The target was an FBA_2 domain-containing protein from Caenorhabditis tropicalis, and the sequence used may represent a single domain of it.

Target sequence: MDPERISLSDINWPDQDLNVFLRSWQEGKTNRNLKLADLRTNSERDVKEVLKGCGGRLMDPRNTKFKFRDSNKWIYGGIHIRRKDGRLAVIQNNGFYYFDENQVVSRRQVEEYVDRWRKWNSEERSNTWYGEMFIVYIF

The binder was a 73-residue minibinder that faced the target with two helices.

Starting design: HPSPEEQARKNRLIDRLALASNKVFFRILAADERGMERAGDDPKKLARVDRAYDRASKASRRAFNRGLRRIYQ

Predicted complex (target, then binder):
């Protein structure tokens, strides 16, 4: 049975288990009806390792926004991954960003994006982006 | 193993918590914008604004996490 919503807290999944969860969805093997996943781990995970091989792109919130399904929620920026059929998923792991359609993106949000962009593209381990919340919006 | 009704209730509570947390987050951002305007280009004042923002953001995150743990009990 493939649920439309998964909400899990305090899970002990290592990076690899989160990665398999995402990759299996991308391959169309699991969670085919999933619309929203809220996965919160018991300690920080390396975001680059969680998304390894997913073809993820970190998007700029100043010029990237999508209305989430039939909701009044607009998702700005985030990490974009695609299922093999082209369906978009947006991953947020730095809090809830439920904005209005015409919300002005703050300086702090821009600074956070720039910092994360540097970490995303860095090969130095000291520049690791850690997260303990992985919210997956499936469009 | 929660029932479908219990899971739906938890999901509604999570959504309400997230909306409340989002409102707090926007208030923190507004205060931060005002602080940066008052600081101008003074590096010491900007550092103070930055530390205040970091403290407020961490406190907000902790409050959200506490609320989430109560929902999942």

The site spanned strand residues including R5, S7, S9 and R40, an aromatic loop from F96 to F99, and a helical stretch containing R107, R108, Q109 and E112. All structures and all changes in binding came from computation, and none was measured. Each design added swaps to the baseline, the best binder up to that point, and was compared with it. Swaps always refer to binder residues.

The first design, L29R/E33N/F64Y, scored far below the starting baseline and could not be placed reliably on the target. In the baseline, binder L29 lay against target S106 and R108, F64 rested on target F96, and E33 had no consistent partner. An arginine at 29 may have been repelled by R108, particularly with a nearby acid removed, but the swaps could not be judged separately.

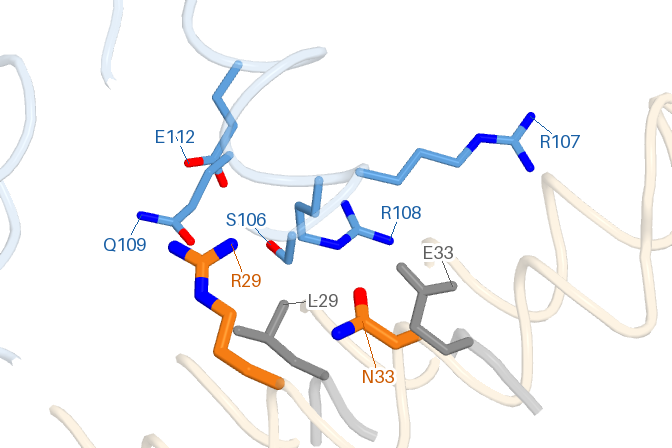
L29R and E33N near target S106, R107 and R108, with old side chains gray, new ones orange and target residues blue. Here and below, any dashes link polar atoms that lie close in one sampled model; only those that persist from model to model count as bonds in the text.

D32E/Y53F/Y72Q was predicted to bind much more weakly, with no dependable model of the complex. Binder D32 had formed a salt bridge with target R108, which Y53 also contacted. Y72 had hydrogen-bonded to the backbone of target S7 and covered L8 and S9. Although the first two swaps were chemically conservative, this design altered both ends of the interface at once, and the cause remained unresolved.

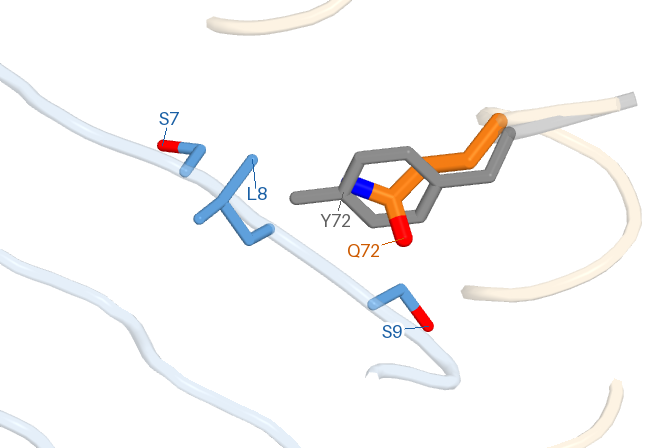
Y72Q beside target S7, L8 and S9, with the variant laid onto the baseline's pose.

N22Y/L29R/E33D was computed to be strongly unfavorable, and its position on the target was uncertain. The tyrosine replaced a small amide that had hydrogen-bonded to the backbone of target Y98. Arginine again replaced the leucine beside target R108, this time with an acid retained at binder position 33. Crowding at the loop and charge repulsion were both plausible explanations.

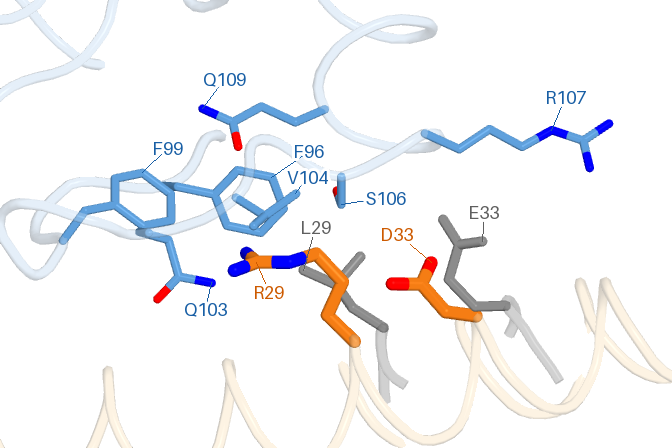
L29R and E33D near target F99, S106, R107 and Q109.

The pair F25G/Y53F scored well below the baseline and gave no trustworthy binding geometry. Binder F25 had rested against target Y97, and Y53 against target R108. Phenylalanine kept the ring at 53, whereas glycine removed the whole side chain at 25 and tends to destabilize helices, making it the likelier cause.

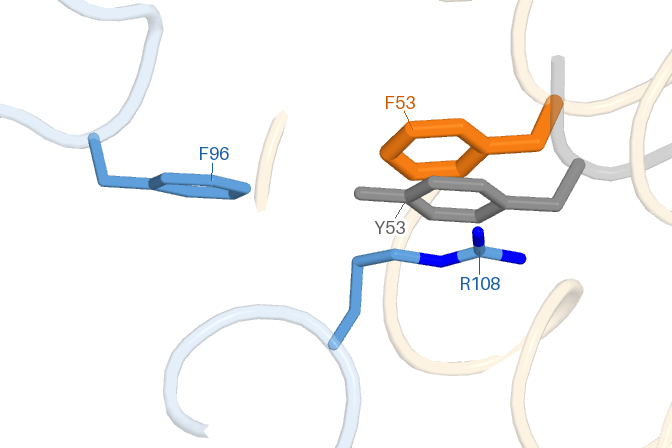
Y53F with target F96 and R108.

With N22K/V49L/R61E, predicted binding was far weaker, and no arrangement of the complex was convincing. Binder V49 and R61 had only grazed target R108 and E132, respectively. Lysine removed the amide that bonded to the target Y98 backbone, and glutamate at 61 may have brought like charges together near E132.

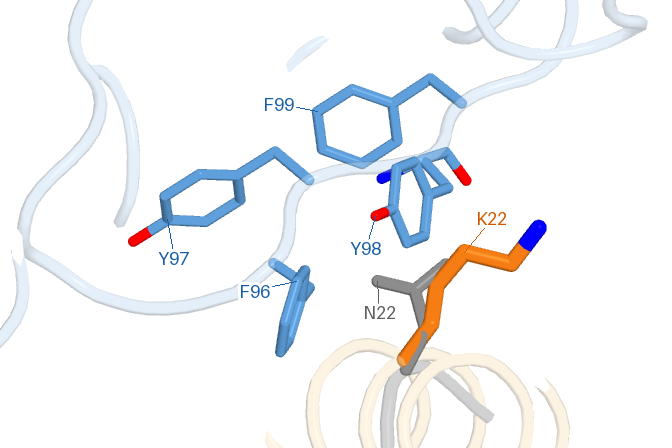
N22K beside target F96 to F99, with the variant laid onto the baseline's pose.

R51K/S57K/F64Q was predicted to bind more tightly and became the baseline. Neither binder position 51 nor 57 held a consistent target contact before or after the swaps. Q64 only brushed target G95, F96 and M133, giving up the phenylalanine's packing against F96, and binder N11 lost its hydrogen bond to target S7. These contacts did not explain the gain.

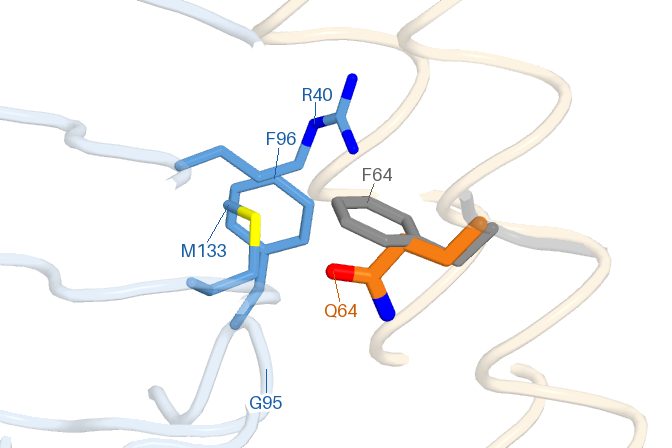
F64Q among target R40, G95, F96 and M133.

D15V/D50A was computed to be highly unfavorable, leaving the binder without a well-defined placement. Binder D15 had formed a salt bridge with target R5, and D50 another with target R108. Neither valine nor alanine can pair with an arginine's charge, so the design probably lost electrostatic anchoring on both helices. The share due to each swap was unknown.

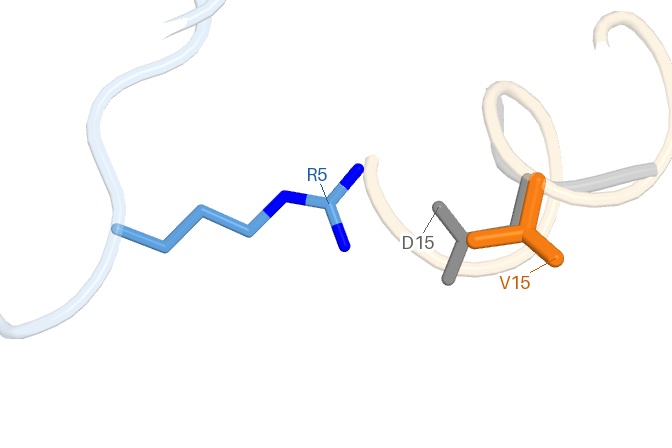
D15V next to target R5, with the variant laid onto the baseline's pose.

D50E/R61M scored above the baseline, and both swaps were carried forward. Binder E50 kept the salt bridge with target R108 and also lay against that side chain, as its extra methylene might allow. Position 61 moved from target E132 to M133, a suitable nonpolar partner for methionine. Either swap could have supplied the gain, which came despite lost contacts between binder F26 and target Q103 and between binder L29 and target R108.

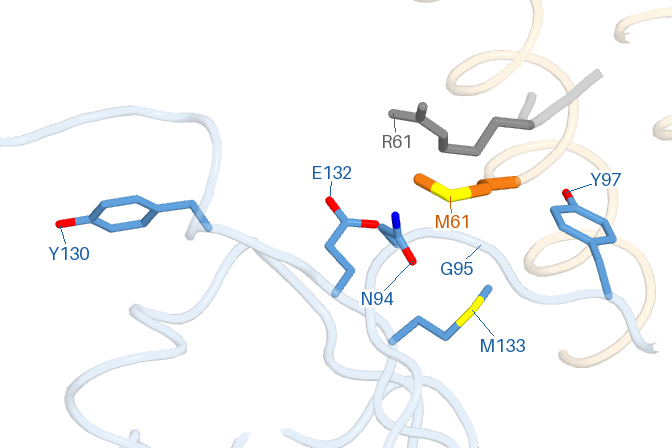
R61M near target Y130, E132 and M133.

For L19Y/M36D/Q64D, the prediction was much weaker binding. Binder position 19 remained at the fringe of target Y98. D36 formed a salt bridge with target R107 in place of the methionine's packing against R107 and R108. Q64, which in the current baseline hydrogen-bonded to target R40, gave way to an aspartate lying against F96. Binder L29 gained contact with target S106, but E50 lost its salt bridge to R108 and M61 left target M133. The new charge pair apparently did not offset these losses.

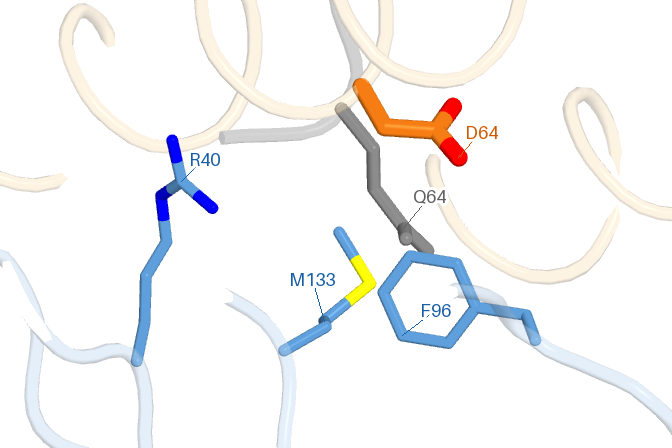
Q64D with target R40, F96 and M133.

N22W/V49S fell far below the baseline. Binder W22 retained the hydrogen bond to the target Y98 backbone and extended its packing to F99, while position 49 stayed marginal to target R108. At a distance from both swaps, binder R69 lost its salt bridge with target D10. The bulky indole may have shifted the binder, although the local contacts did not account for so large a drop.

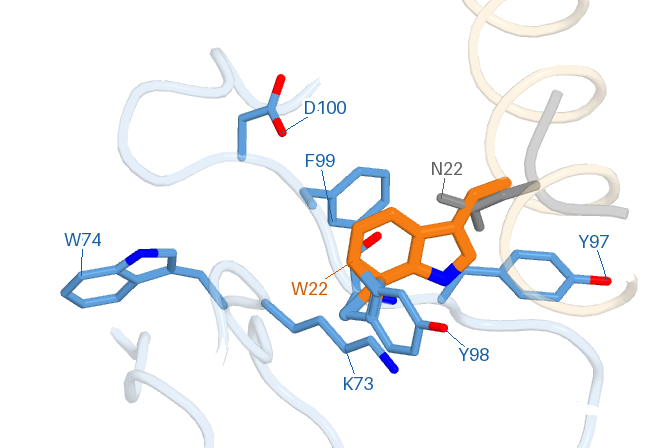
N22W beside target Y97, Y98 and F99.

N11E/V49Y/Q64Y was also predicted to bind far more weakly. Binder E11 lay against target R5, as the asparagine had, without forming a salt bridge, and Y49 hardly reached target R108. Y64 contacted target R40 but hydrogen-bonded to D38 instead. Binder K58 and M61 both gained contact with target Y130. Loss of the hydrogen bond to R40 may have mattered, but the contacts offered no clear explanation.

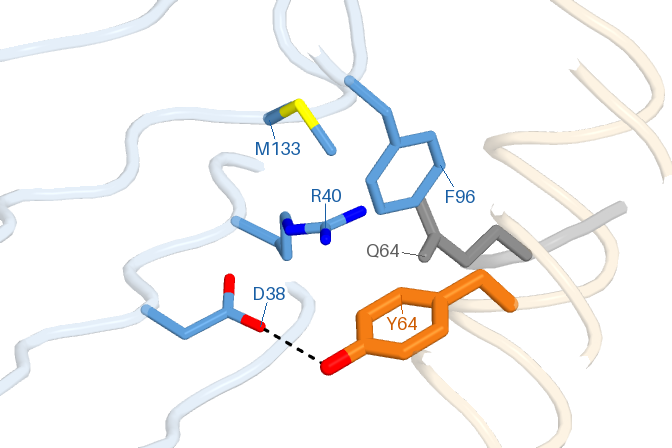
Q64Y with target D38, R40, F96 and M133.

L46Q/K57Y was computed to be very unfavorable, and the complex could not be modelled with confidence. Binder L46 had made only a glancing contact with target R107. K57, without a partner when introduced, by this stage hydrogen-bonded to the backbone of target N94 and formed a salt bridge with target E112. Tyrosine could not supply that positive charge, making position 57 the more probable source of the loss.

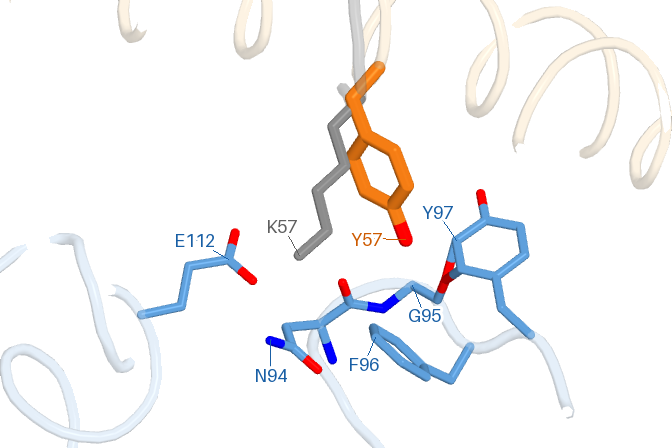
K57Y near target N94 and E112, with the variant laid onto the baseline's pose.

F26L/Y72N was predicted to bind more tightly and was adopted as the baseline. Binder L26 preserved the contact with target F99 using a smaller hydrophobic side chain. Y72 had hydrogen-bonded to the backbone of target S7, whereas N72 bonded to both S7 and S9. A short amide plausibly suited these serines, though its effect was not separated from that of F26L.

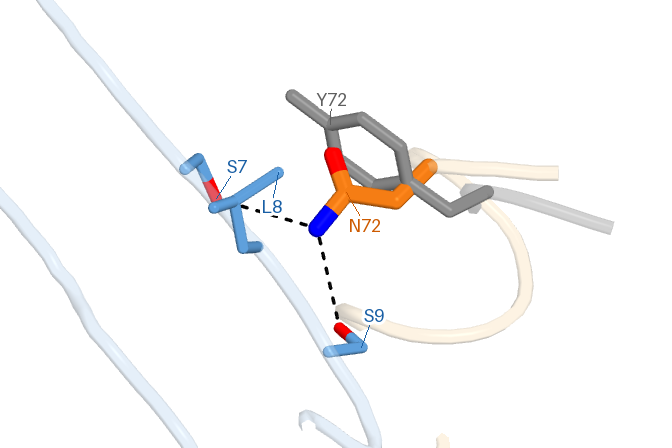
Y72N alongside target S7, L8 and S9.

N11G/N22W scored far below this baseline. Glycine left binder position 11 with little contact to target R5 and may have loosened the first helix. W22 spread across target F96, Y97, Y98 and F99 but lost the hydrogen bond to the Y98 backbone. Tryptophan had now appeared in much poorer designs both with and without that bond, suggesting that its bulk was a problem.

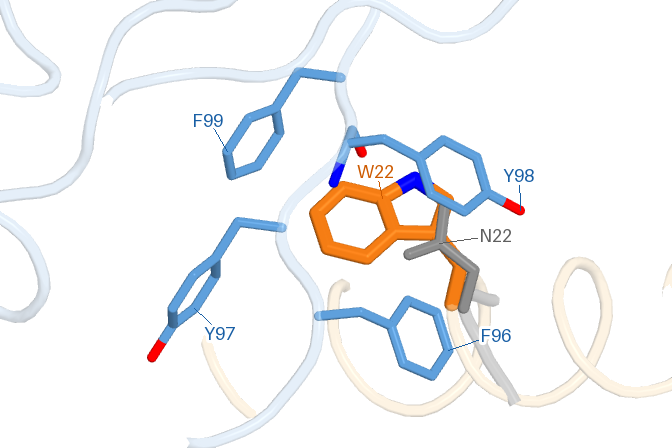
N22W against target F96, Y97, Y98 and F99.

F25M/L26A/Y53F left predicted binding essentially unchanged, and the baseline was retained. Binder F25 no longer had a consistent partner, but M25 reached target F96, while A26 lost contact with target F99. F53 stayed against target R108 and gave up the tyrosine's packing and hydrogen bond with E112. The hydroxyl at 53 was thus dispensable in this setting, although gains and losses may have cancelled.

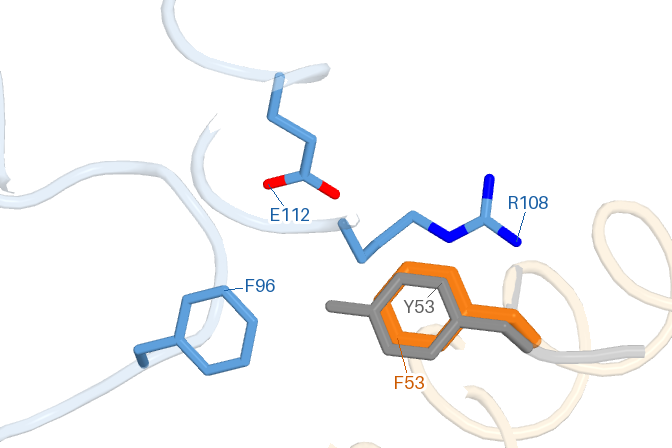
Y53F with target F96, R108 and E112.

N22F/L29S/M36D was computed to be strongly unfavorable. Binder F22 contacted target Y98 and F99 but could not form the side-chain hydrogen bond to the backbone. S29 lost the leucine's contacts with target F99, R108 and Q109. D36 again paired with target R107, and binder E50 again lost its salt bridge to R108, while Y53 parted from target E112. The recurrence suggested that aspartate at 36 disturbed the arrangement around R108.

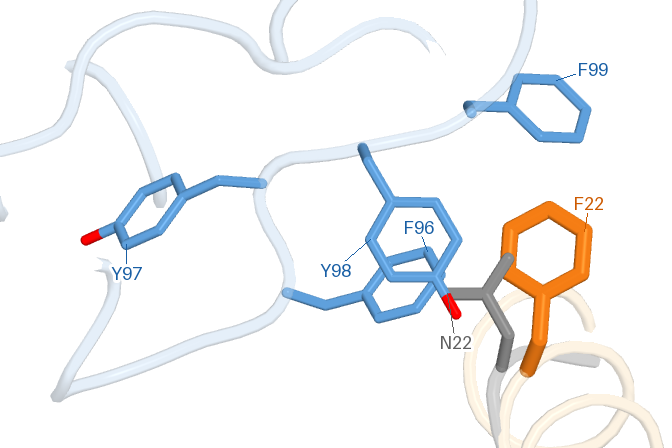
N22F beside target F96, Y97, Y98 and F99.

N22Q/F25L/L46A scored about level with the baseline and was not kept. Binder Q22 preserved both the packing against target Y98 and the hydrogen bond to its backbone, consistent with a preference for a modest, neutral amide. Binder L25 and K57 gained contact with target F96, and A46 lost only a marginal contact with target R107.

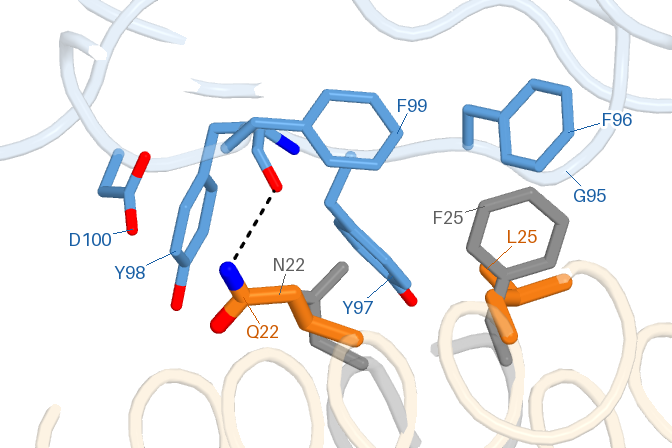
N22Q and F25L along the target loop from G95 to D100.

L19Y/L29Q was computed to be roughly neutral, so the baseline stood. Binder Y19 remained peripheral to target Y98. Q29 exchanged the leucine's packing against target F99, R108 and Q109 for contact with F96 and S106 and hydrogen bonds to S106 and Q109. Binder N72 also gained a bond to the target S7 backbone. Polar contacts could apparently stand in for hydrophobic ones at 29 when the side chain was uncharged and long enough.

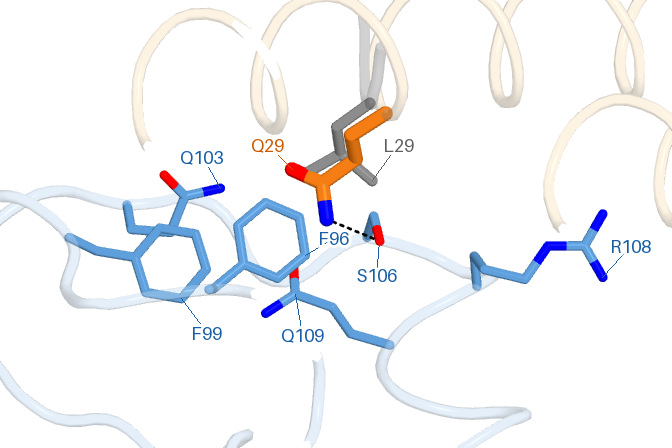
L29Q among target F96, F99, S106, R108 and Q109.

The best design overall was the baseline established by F26L/Y72N, carrying F26L/D50E/R51K/S57K/R61M/F64Q/Y72N relative to the start. It was predicted to bind far more tightly than the starting design, and its interface was modelled with confidence.

Final design: HPSPEEQARKNRLIDRLALASNKVFLRILAADERGMERAGDDPKKLARVEKAYDRAKKASMRAQNRGLRRINQ

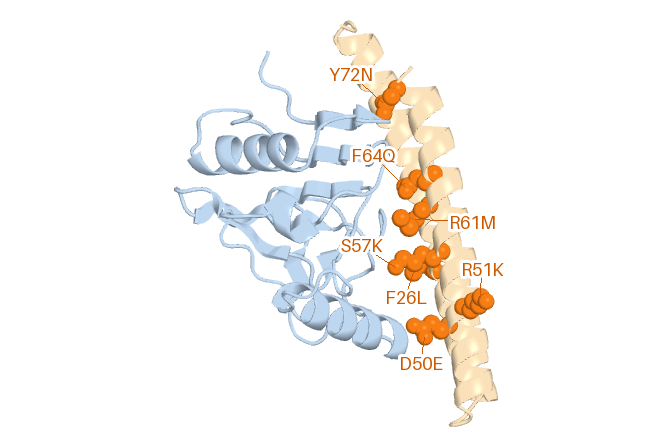
The final complex, with the target pale blue, the binder pale orange and side chains that differ from the start as orange spheres.

Because every design combined swaps, the preferences of individual positions remained inferences. The predictions favored a binder that surrounded target R108 with acids at 32 and 50, an aromatic ring at 53 and methionine at 36, which also lay against target R107. They favored further charge pairs from binder D15 to target R5, K57 to target E112 and R69 to target D10. Neutral amides suited the hydrogen-bonding sites: asparagine or glutamine at 22 for the target Y98 backbone, Q64 and N65 for target R40, and N72 for target S7 and S9. Binder N11 and L68 added packing against target R5 and R40, respectively. Leucine or glutamine served at 29, and leucine at 26 covered target F99, although alanine was tolerated there alongside other swaps.

The predictions disfavored designs with aromatic residues or lysine at 22, arginine or serine at 29, aspartate at 36, tyrosine or aspartate at 64, glycine in the first helix, or uncharged replacements at 15, 50 and 57. Overall, they favored matched charges and well-placed amides over added aromatic bulk.